# Questions for a binder of an ABM domain protein

The target is the ABM domain-containing protein from Didymodactylos carnosus, possibly a single domain of it.

Target sequence: MNSVVLPLVVDVYAKPDKIEHVKQVLFDLIEPARKSEGCMKYRLYENVVDAAHFTIVTQWASEDAYEDHLQSDCVKKATELLKDDFSKPADVKKYKHVHLDRGSNKKTKNSSTFCIIL

Starting binder: GLSEEFVEEILAELEALVEARDVEGFRKQKYEVMFYVSNLEEVGKLDILAEFLRQQIEQGNEVAAEMLKLVNSMNPIETPEDAEEYRRLLQ

Modelled complex:
Amino acid sequence: MNSVVLPLVVDVYAKPDKIEHVKQVLFDLIEPARKSEGCMKYRLYENVVDAAHFTIVTQWASEDAYEDHLQSDCVKKATELLKDDFSKPADVKKYKHVHLDRGSNKKTKNSSTFCIIL
Amino acid sequence: GLSEEFVEEILAELEALVEARDVEGFRKQKYEVMFYVSNLEEVGKLDILAEFLRQQIEQGNEVAAEMLKLVNSMNPIETPEDAEEYRRLLQ
């Protein structure tokens, strides 16, 4: 794995009455995101035991590639469509490296709680 | 195309983490584990991991139990039917 790569995980939590809407908006982002320059991985997951909880596991060739994605029309549209649909702020975790270690203190760096969730 | 070496490396690292039985060490690396699990899911190899985890759970391995819960939180959404059913419900 190359150290210039940006691995990133997004957790979102839909309001109970908005679950299917959030699911659809997030699903519609998959293809545009995967076609974005520098997108190496973009996969959407739903929690089997908590259908309001969605996770997006991503990997970008650079931080610039991720920032370009955030500024895209599809992400801006999704952000507007999902306004007020979350039960709590989306949680975005950025990594410098993805490495399993028993003694590692490599922690995710916190990002904005009101950033683009996508 | 995924190489067998890549899959074997991912599985070996996850299995070693489980066999260490260090619950706090696992919790500190949860998101890194999610990345490895997602790579196995992409290539259809989650069943190998899940079977290993179930065997370890039978032996009382708490890390295996927590990792299986994490695997269950990662149910992929890939089909157009999911999207079309949702659009219909929005009408």

All structures and all verdicts on binding below are computed: they reflect how good an interface is predicted to look, and no experiment stands behind them.

## Helix 4 and the loop after it

Is the p.Ser73Gly + p.Asn75Ser variant a weaker or stronger partner for the target than the incumbent, here the starting design? Binder Ser73, in helix 4, packs against the target's Asn47. Binder Asn75, in the next loop, shares a backbone-to-backbone hydrogen bond with the target's Glu46 and packs on its Val48.

Prediction: Weaker, it appears, and plainly so. Gly73 grazes target residues 45 to 48. Ser75 keeps the backbone bond and leans on Glu46, but loses Val48. Elsewhere, binder Leu17, Ile77 and Arg87 gain packing, so the contacts alone do not explain the predicted loss. The incumbent stays.

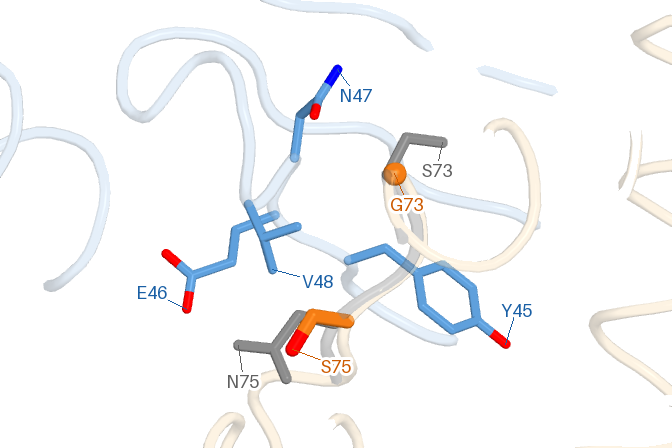
Close-up of p.Ser73Gly and p.Asn75Ser near target residues Tyr45, Glu46, Asn47 and Val48, with the old side chains gray, the new ones orange and the target's residues blue. The close-ups each come from a single predicted structure, whose polar contacts are dashed; the description keeps to bonds found in a majority of the models.

## Helix 2 and the loop across from it

Would ordering p.Gln29Tyr + p.Ser38Ile + p.Glu78Lys give a better binder than the incumbent? On helix 2, the Gln29 side chain hydrogen-bonds to the backbone of the target's Asp101 and packs on Leu100 and Asp101. Ser38 hydrogen-bonds to the target's Lys41 and Tyr45 and packs on Tyr45 and Val57. Glu78, in the loop before helix 5, forms salt bridges with the target's Arg34 and Arg43.

Prediction: No, a much worse binder. The model cannot place this candidate with confidence, so no new contacts can be read. One likely factor is charge, since Lys78 is positive where Glu78 met two arginines, but the three swaps cannot be separated. The incumbent stays.

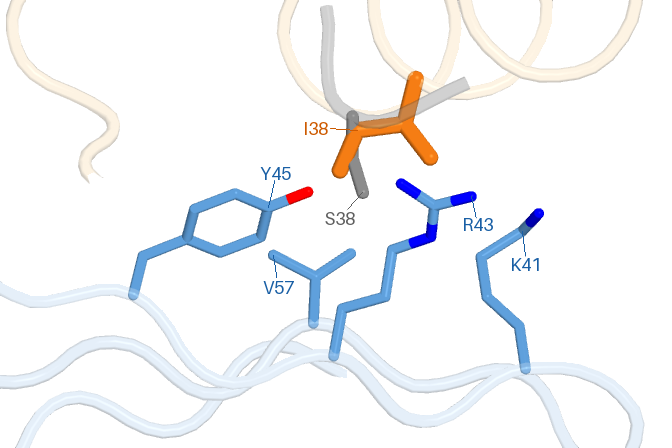
Close-up of p.Ser38Ile near target residues Lys41, Arg43, Tyr45 and Val57.

Would p.Tyr31Phe + p.Ser73Gly help or hurt the interaction with the target? Tyr31, on helix 2, packs on the target's Val9, Lys93 and Tyr95; Ser73 again packs on Asn47.

Prediction: Hurt, by a plain margin. Phe31 keeps Val9 and Tyr95 but loses Lys93, and Gly73 makes only slight contact. Binder Leu17 gains packing on the target's Leu100, and Asn75 a hydrogen bond to Glu46. Losing tyrosine's polar hydroxyl may matter beside Lys93, though the glycine came along too. The incumbent stays.

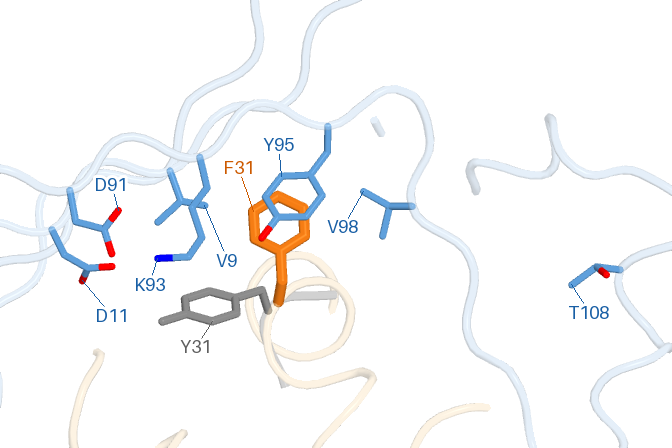
Close-up of p.Tyr31Phe among target residues including Val9, Asp91, Lys93 and Tyr95.

Can anyone say whether p.Tyr36Thr + p.Met74Arg + p.Asp82Trp + p.Leu90Asn improves the affinity of this binder for the target? Tyr36, on helix 2, packs on the target's Leu100, and loop residue Met74 packs on Tyr45. In helix 5, Asp82 only brushes Lys23, and Leu90 has no lasting contact.

Prediction: No, affinity drops sharply. The computed complex offers no trustworthy arrangement to inspect. Putting a charged arginine where nonpolar Met74 met Tyr45 may contribute, but four swaps share the result. The incumbent stays.

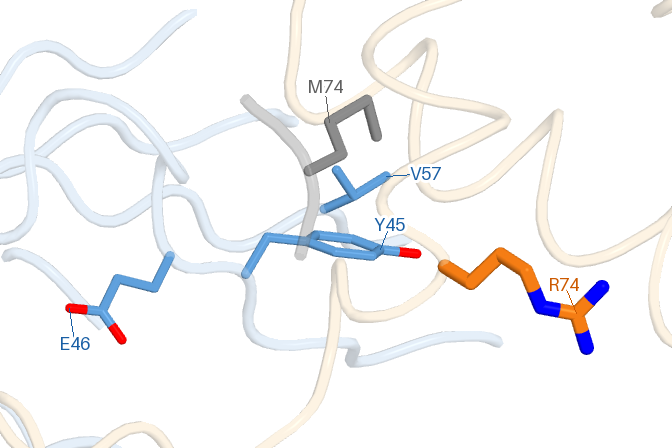
Close-up of p.Met74Arg, laid onto the earlier design's pose, near target residues Tyr45, Glu46 and Val57.

Does p.Phe35Tyr + p.Glu42Asn + p.Ile77Val + p.Leu90Ile turn this binder into a better or a worse one? Phe35, on helix 2, packs on the target's Pro7, Lys41, Val57, Gln59 and Val98. Glu42 forms a salt bridge with Lys41 and packs on Arg43. Loop residue Ile77 packs on Lys23, Leu44, Glu46 and Phe54, and its backbone bonds to that of Leu44. Leu90 has no lasting contact.

Prediction: A much worse binder. Again the pose is too uncertain to yield contacts. Asn42 has no charge to pair with Lys41, which probably costs something, though no single swap can be blamed. The incumbent stays.

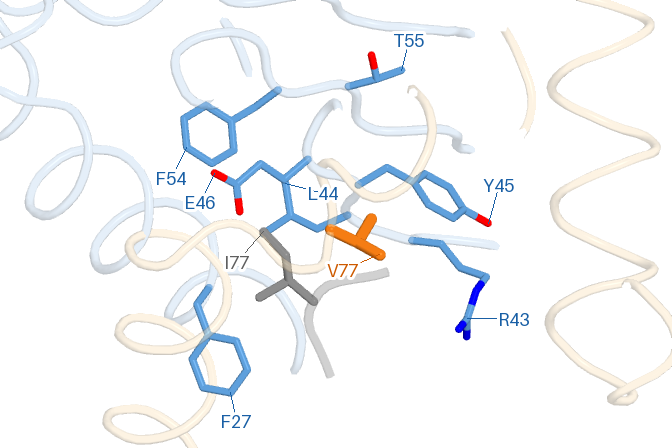
Close-up of p.Ile77Val, laid onto the earlier design's pose, among target residues including Phe27, Leu44, Glu46 and Phe54.

Would p.Gln29Met + p.Glu41Pro + p.Tyr86Met disrupt binding to the target? Gln29 holds Asp101 and Leu100 as before. Glu41, on helix 2, forms a salt bridge with the target's Arg43, and hydrogen-bonds to and packs on Tyr45. Tyr86, in helix 5, only grazes Glu20.

Prediction: Yes, binding is badly disrupted. The modelled partners find no dependable fit. Proline carries no charge to answer Arg43, a likely part of the loss, but the other swaps may add to it. The incumbent stays.

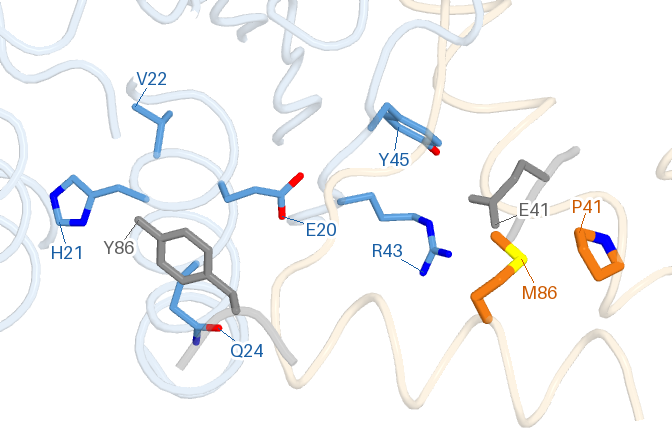
Close-up of p.Glu41Pro and p.Tyr86Met, laid onto the earlier design's pose, among target residues including Glu20, Arg43 and Tyr45.

## The Tyr45 contacts and the helix 2 rim

Is the p.Glu41Gln + p.Met74Ala + p.Pro76Glu + p.Asp82Val variant a weaker or stronger partner? Glu41 still pairs with the target's Arg43 and bonds to Tyr45. Loop residues Met74 and Pro76 both pack on Tyr45, while Asp82 brushes Lys23.

Prediction: Far weaker, it appears. No reliable pose emerges. Gln41 is neutral and cannot keep the salt bridge with Arg43, a plausible cause, though the Tyr45 packing was altered at the same time. The incumbent stays.

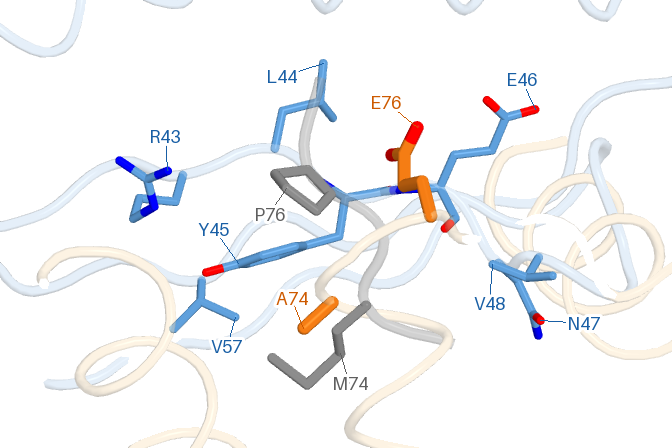
Close-up of p.Met74Ala and p.Pro76Glu, laid onto the earlier design's pose, among target residues including Leu44, Tyr45, Glu46 and Val48.

Would ordering p.Asp22Glu + p.Gly25Lys + p.Ser38Tyr + p.Glu78Met give a better binder? Loop residue Asp22 and helix 2 residue Gly25 have no lasting contacts. Ser38 bonds to the target's Lys41 and Tyr45; Glu78 pairs with Arg34 and Arg43.

Prediction: No, a plainly worse binder. The pose shifts. Tyr38 packs on Arg43 and Tyr45 without the hydrogen bonds, Met78 only skims Phe27 and Arg43, and Glu22 and Lys25 touch nothing steadily. Binder Glu32 loses Val98, while Ser73 gains a backbone bond with Val48 and Thr79 packs on Phe27. The lost polar contacts at 38 may be part of the cost. The incumbent stays.

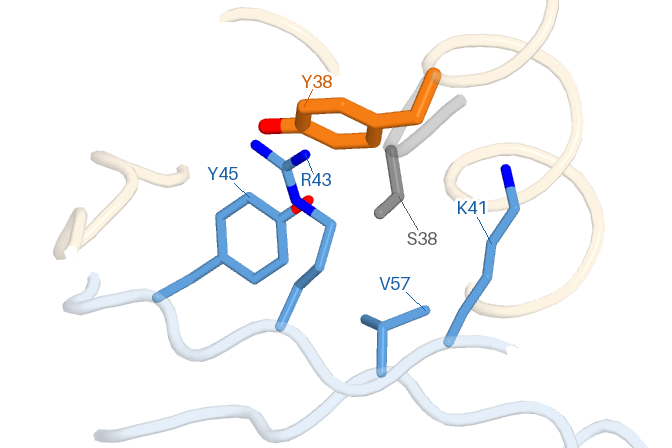
Close-up of p.Ser38Tyr near target residues Lys41, Arg43, Tyr45 and Val57.

Would p.Tyr36Met + p.Thr79Val help or hurt the interaction? Tyr36 packs on the target's Leu100, and loop residue Thr79 lightly touches Phe27.

Prediction: Neither, really; predicted binding is about the same. Met36 has no lasting contact, while Val79 packs on Phe27. The pose shifts: Gln29 loses Leu100 and Asp101, but binder Met34 gains Val9, Asn72 gains Val48, and Asn75 gains a hydrogen bond to Glu46. These gains and losses may offset. The incumbent stays.

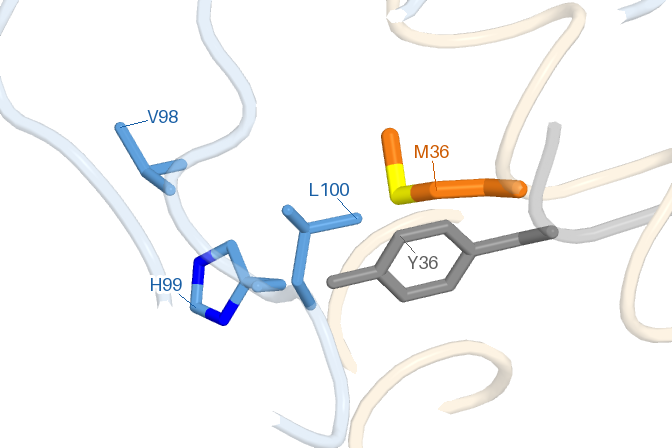
Close-up of p.Tyr36Met near target residues Val98, His99 and Leu100.

Can anyone say whether p.Glu32Gly + p.Tyr36Glu + p.Val37Leu + p.Ser73Gly improves affinity? On helix 2, Glu32 packs on the target's Tyr95 and Val98, Tyr36 packs on Leu100, and Val37 has no lasting contact. In helix 4, Ser73 packs on Asn47.

Prediction: Yes, affinity improves, and this candidate becomes the incumbent. Gly32 and Gly73 make only light contact, Glu36 still packs on Leu100, and Leu37 remains idle. Binder Leu17 gains Leu100, Tyr31 a hydrogen bond to Asp91, and Met34 packing on Val9. Removing a charge beside nonpolar Val98 may help, but the four swaps are not separated.

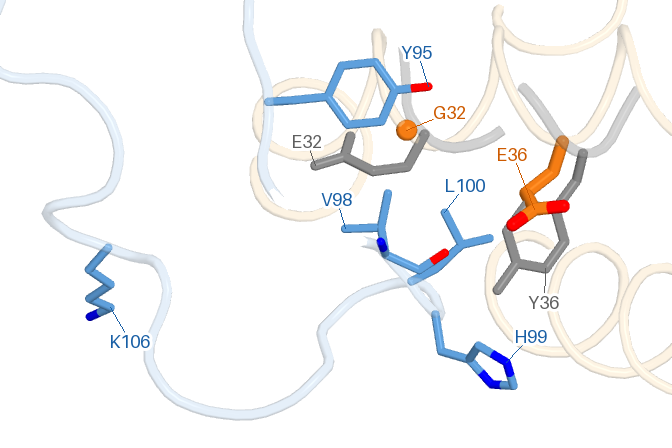
Close-up of p.Glu32Gly and p.Tyr36Glu among target residues including Tyr95, Val98 and Leu100.

## Around loop residue 75

Does p.Gln29Tyr + p.Asn75Ser + p.Tyr86Arg make a better or a worse binder? In the new incumbent, the Gln29 side chain bonds to the backbone of Asp101. Asn75 has its backbone bond and a further hydrogen bond to Glu46, and packs on Glu46 and Val48. Tyr86 has no lasting contact.

Prediction: A better binder, and the new incumbent. Tyr29 and Arg86 reach nothing steadily, and Ser75 keeps just the backbone bond. The pose shifts: Thr79 packs on the target's Ile30 and Asp82 forms a salt bridge with Arg43, while Leu17 loses Leu100 and Glu78 loses its pairing with Arg34. The new pair of opposite charges at Asp82 may help; which swap brings the gain is unknown.

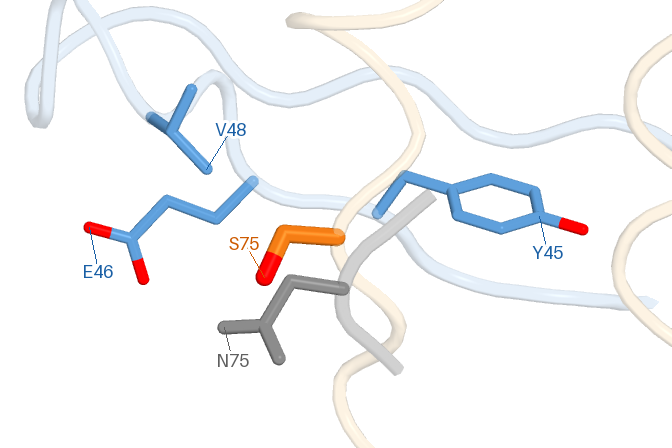
Close-up of p.Asn75Ser near target residues Tyr45, Glu46 and Val48.

Would p.Ser75Arg + p.Glu78Phe disrupt binding? Ser75 has only its backbone bond with Glu46, and Glu78 now just skims Phe27 and Arg43.

Prediction: No, it enhances binding, and the candidate becomes the incumbent. Arg75 keeps the backbone bond, packs on Glu46 and Val48, and adds a salt bridge with Glu46. Phe78 still only skims its neighbors. Ile77 gains Phe27, Tyr31 loses Tyr95, and Arg86 sits near the like-charged Arg43. Opposite charges at 75 offer a likely reason, though Phe78 arrived with them.

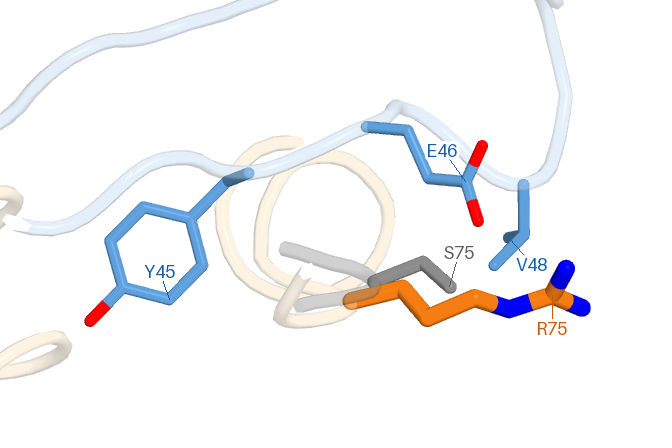
Close-up of p.Ser75Arg near target residues Tyr45, Glu46 and Val48.

## Helix 2 again, with Ile77

Is the p.Tyr31Trp + p.Glu42Tyr variant a weaker or stronger partner? Tyr31 packs on the target's Val9 and Lys93; Glu42 pairs with Lys41 and packs on Arg43.

Prediction: Far weaker, it appears. Trp31 merely grazes Tyr95 and Tyr42 merely grazes Arg43, while Asp82 loses its salt bridge with Arg43. Tyr42 has no negative charge for Lys41, a likely contributor alongside the lost packing at 31. The incumbent stays.

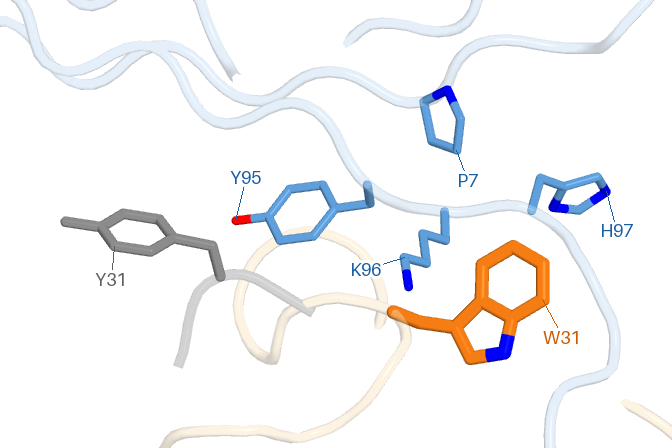
Close-up of p.Tyr31Trp, with the old binder laid onto the new pose, near target residues Pro7, Tyr95, Lys96 and His97.

Would ordering p.Glu42Met + p.Ile77Thr + p.Phe78Tyr give a better binder? Glu42 holds Lys41 and Arg43. Ile77 packs on the target's Lys23, Phe27, Leu44, Glu46 and Phe54, with its backbone bond to Leu44. Phe78 skims Phe27 and Arg43.

Prediction: No, a much worse binder, with no settled pose. Threonine is smaller and more polar than isoleucine, so it probably suits Phe27, Leu44 and Phe54 less well, but the lost charge at 42 is entangled with it. The incumbent stays.

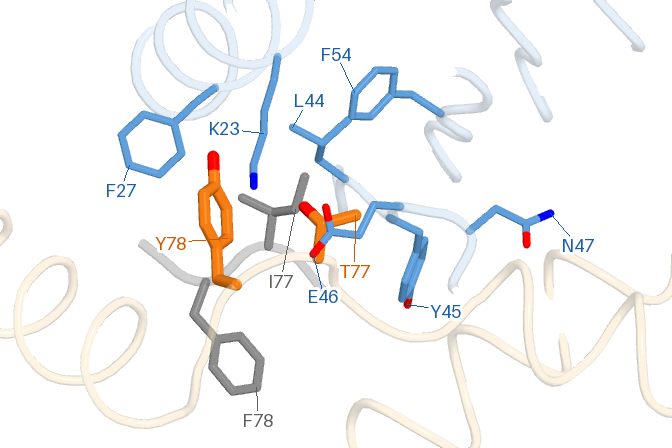
Close-up of p.Ile77Thr and p.Phe78Tyr, laid onto the earlier design's pose, among target residues including Lys23, Phe27, Leu44 and Phe54.

Would p.Glu41Lys + p.Arg75Lys + p.Ile77Thr help or hurt? Glu41 pairs with the target's Arg43, Arg75 with Glu46, and Ile77 fills the same nonpolar site as before.

Prediction: Hurt, and severely; the model gives no pose worth reading. Lys41 would set a positive charge near Arg43, a probable source of repulsion, though Thr77 may weigh as well. The incumbent stays.

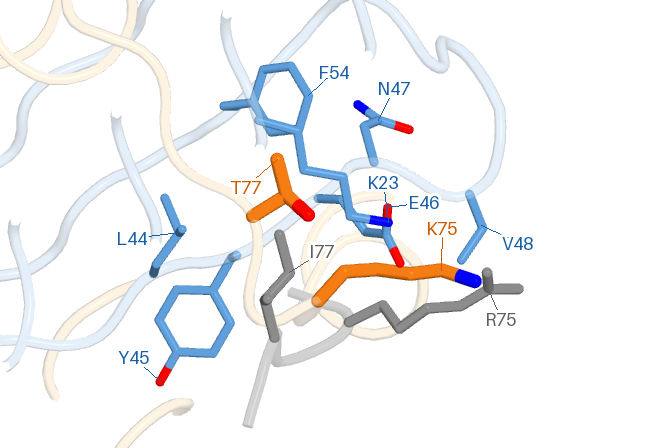
Close-up of p.Arg75Lys and p.Ile77Thr, laid onto the earlier design's pose, among target residues including Leu44, Glu46, Val48 and Phe54.

## Phe35 and Ser38

Can anyone say whether p.Phe35Leu + p.Arg75Lys improves affinity? Phe35 packs on the target's Pro7, Lys41, Val57, Gln59 and Tyr95. Arg75 has its backbone bond, packing on Glu46 and Val48, and the Glu46 salt bridge.

Prediction: No, affinity is steady. Leu35 packs on Pro7, Val9 and Tyr95; Lys75 keeps everything but the salt bridge. Binder Glu13 gains a salt bridge with Arg102, Tyr31 packs on Tyr95, and Glu42 packs on Lys41. Leucine is also nonpolar, which may be why the site accepts it. The incumbent stays.

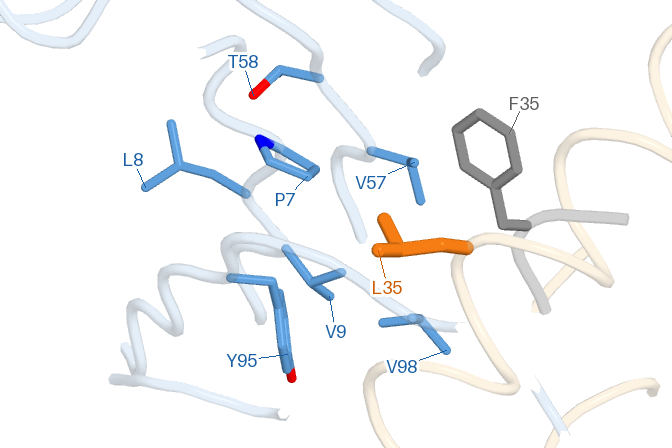
Close-up of p.Phe35Leu among target residues including Pro7, Val9, Val57 and Tyr95.

Does p.Ser38Glu + p.Pro76Phe make a better or a worse binder? Ser38 bonds to the target's Lys41 and Tyr45 and packs on Tyr45 and Val57; Pro76 packs on Tyr45.

Prediction: A much worse binder, with no confident arrangement. Charge alone would not suggest this, since Glu38 would sit near Lys41, and the contacts do not explain it. Both new side chains are larger, which may matter. The incumbent stays.

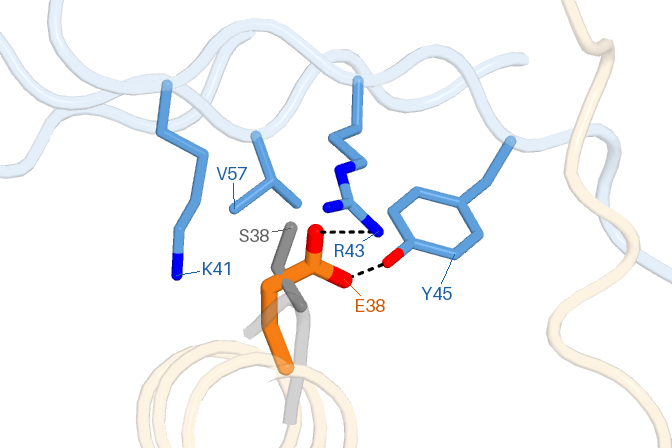
Close-up of p.Ser38Glu near target residues Lys41, Arg43, Tyr45 and Val57.

## The best design

The overall best is the candidate that brought in p.Ser75Arg + p.Glu78Phe, on top of the two earlier improvements. It is predicted to bind far better than the starting design.

Best design: GLSEEFVEEILAELEALVEARDVEGFRKYKYGVMFELSNLEEVGKLDILAEFLRQQIEQGNEVAAEMLKLVNGMRPIFTPEDAEERRRLLQ

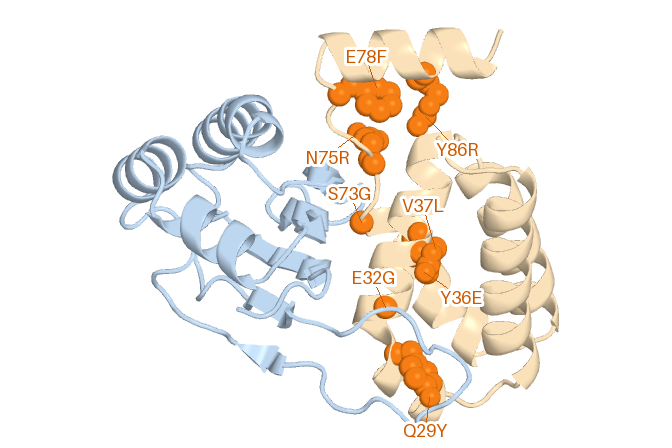
The whole final complex, target pale blue and binder pale orange, with the side chains that differ from the start as orange spheres.

## What this target wants from a binder

The predictions favor acidic side chains at binder positions 41 and 42, facing the target's Arg43 and Lys41. Proline, glutamine and lysine at 41, and asparagine, tyrosine and methionine at 42, all appear in far weaker candidates, though always with other swaps.

Position 38 seems to want serine, small and polar: isoleucine, tyrosine and glutamate all accompany losses. Position 31 favors tyrosine over phenylalanine or tryptophan. Position 35 calls for a nonpolar side chain, and leucine holds up there. Isoleucine at 77 suits the nonpolar site around Phe27, Leu44 and Phe54; valine and threonine both accompany large losses. Met74 and Pro76, against Tyr45, are best left alone, on less certain evidence.

Position 75 is more forgiving. Its backbone bond with Glu46 persists in every pose that can be read, and a positive side chain fits, with lysine about as good as arginine when paired with Leu35. Positions 29, 36 and 73 tolerate change, since each is altered in the best design. At 78, phenylalanine is accepted, while lysine and methionine appear only in weaker candidates.

Above all, the predictions advise against giving up the negative charges facing Lys41 and Arg43, or placing positive ones there. Since nearly every lesson comes from combined swaps, testing them singly would be the natural next step.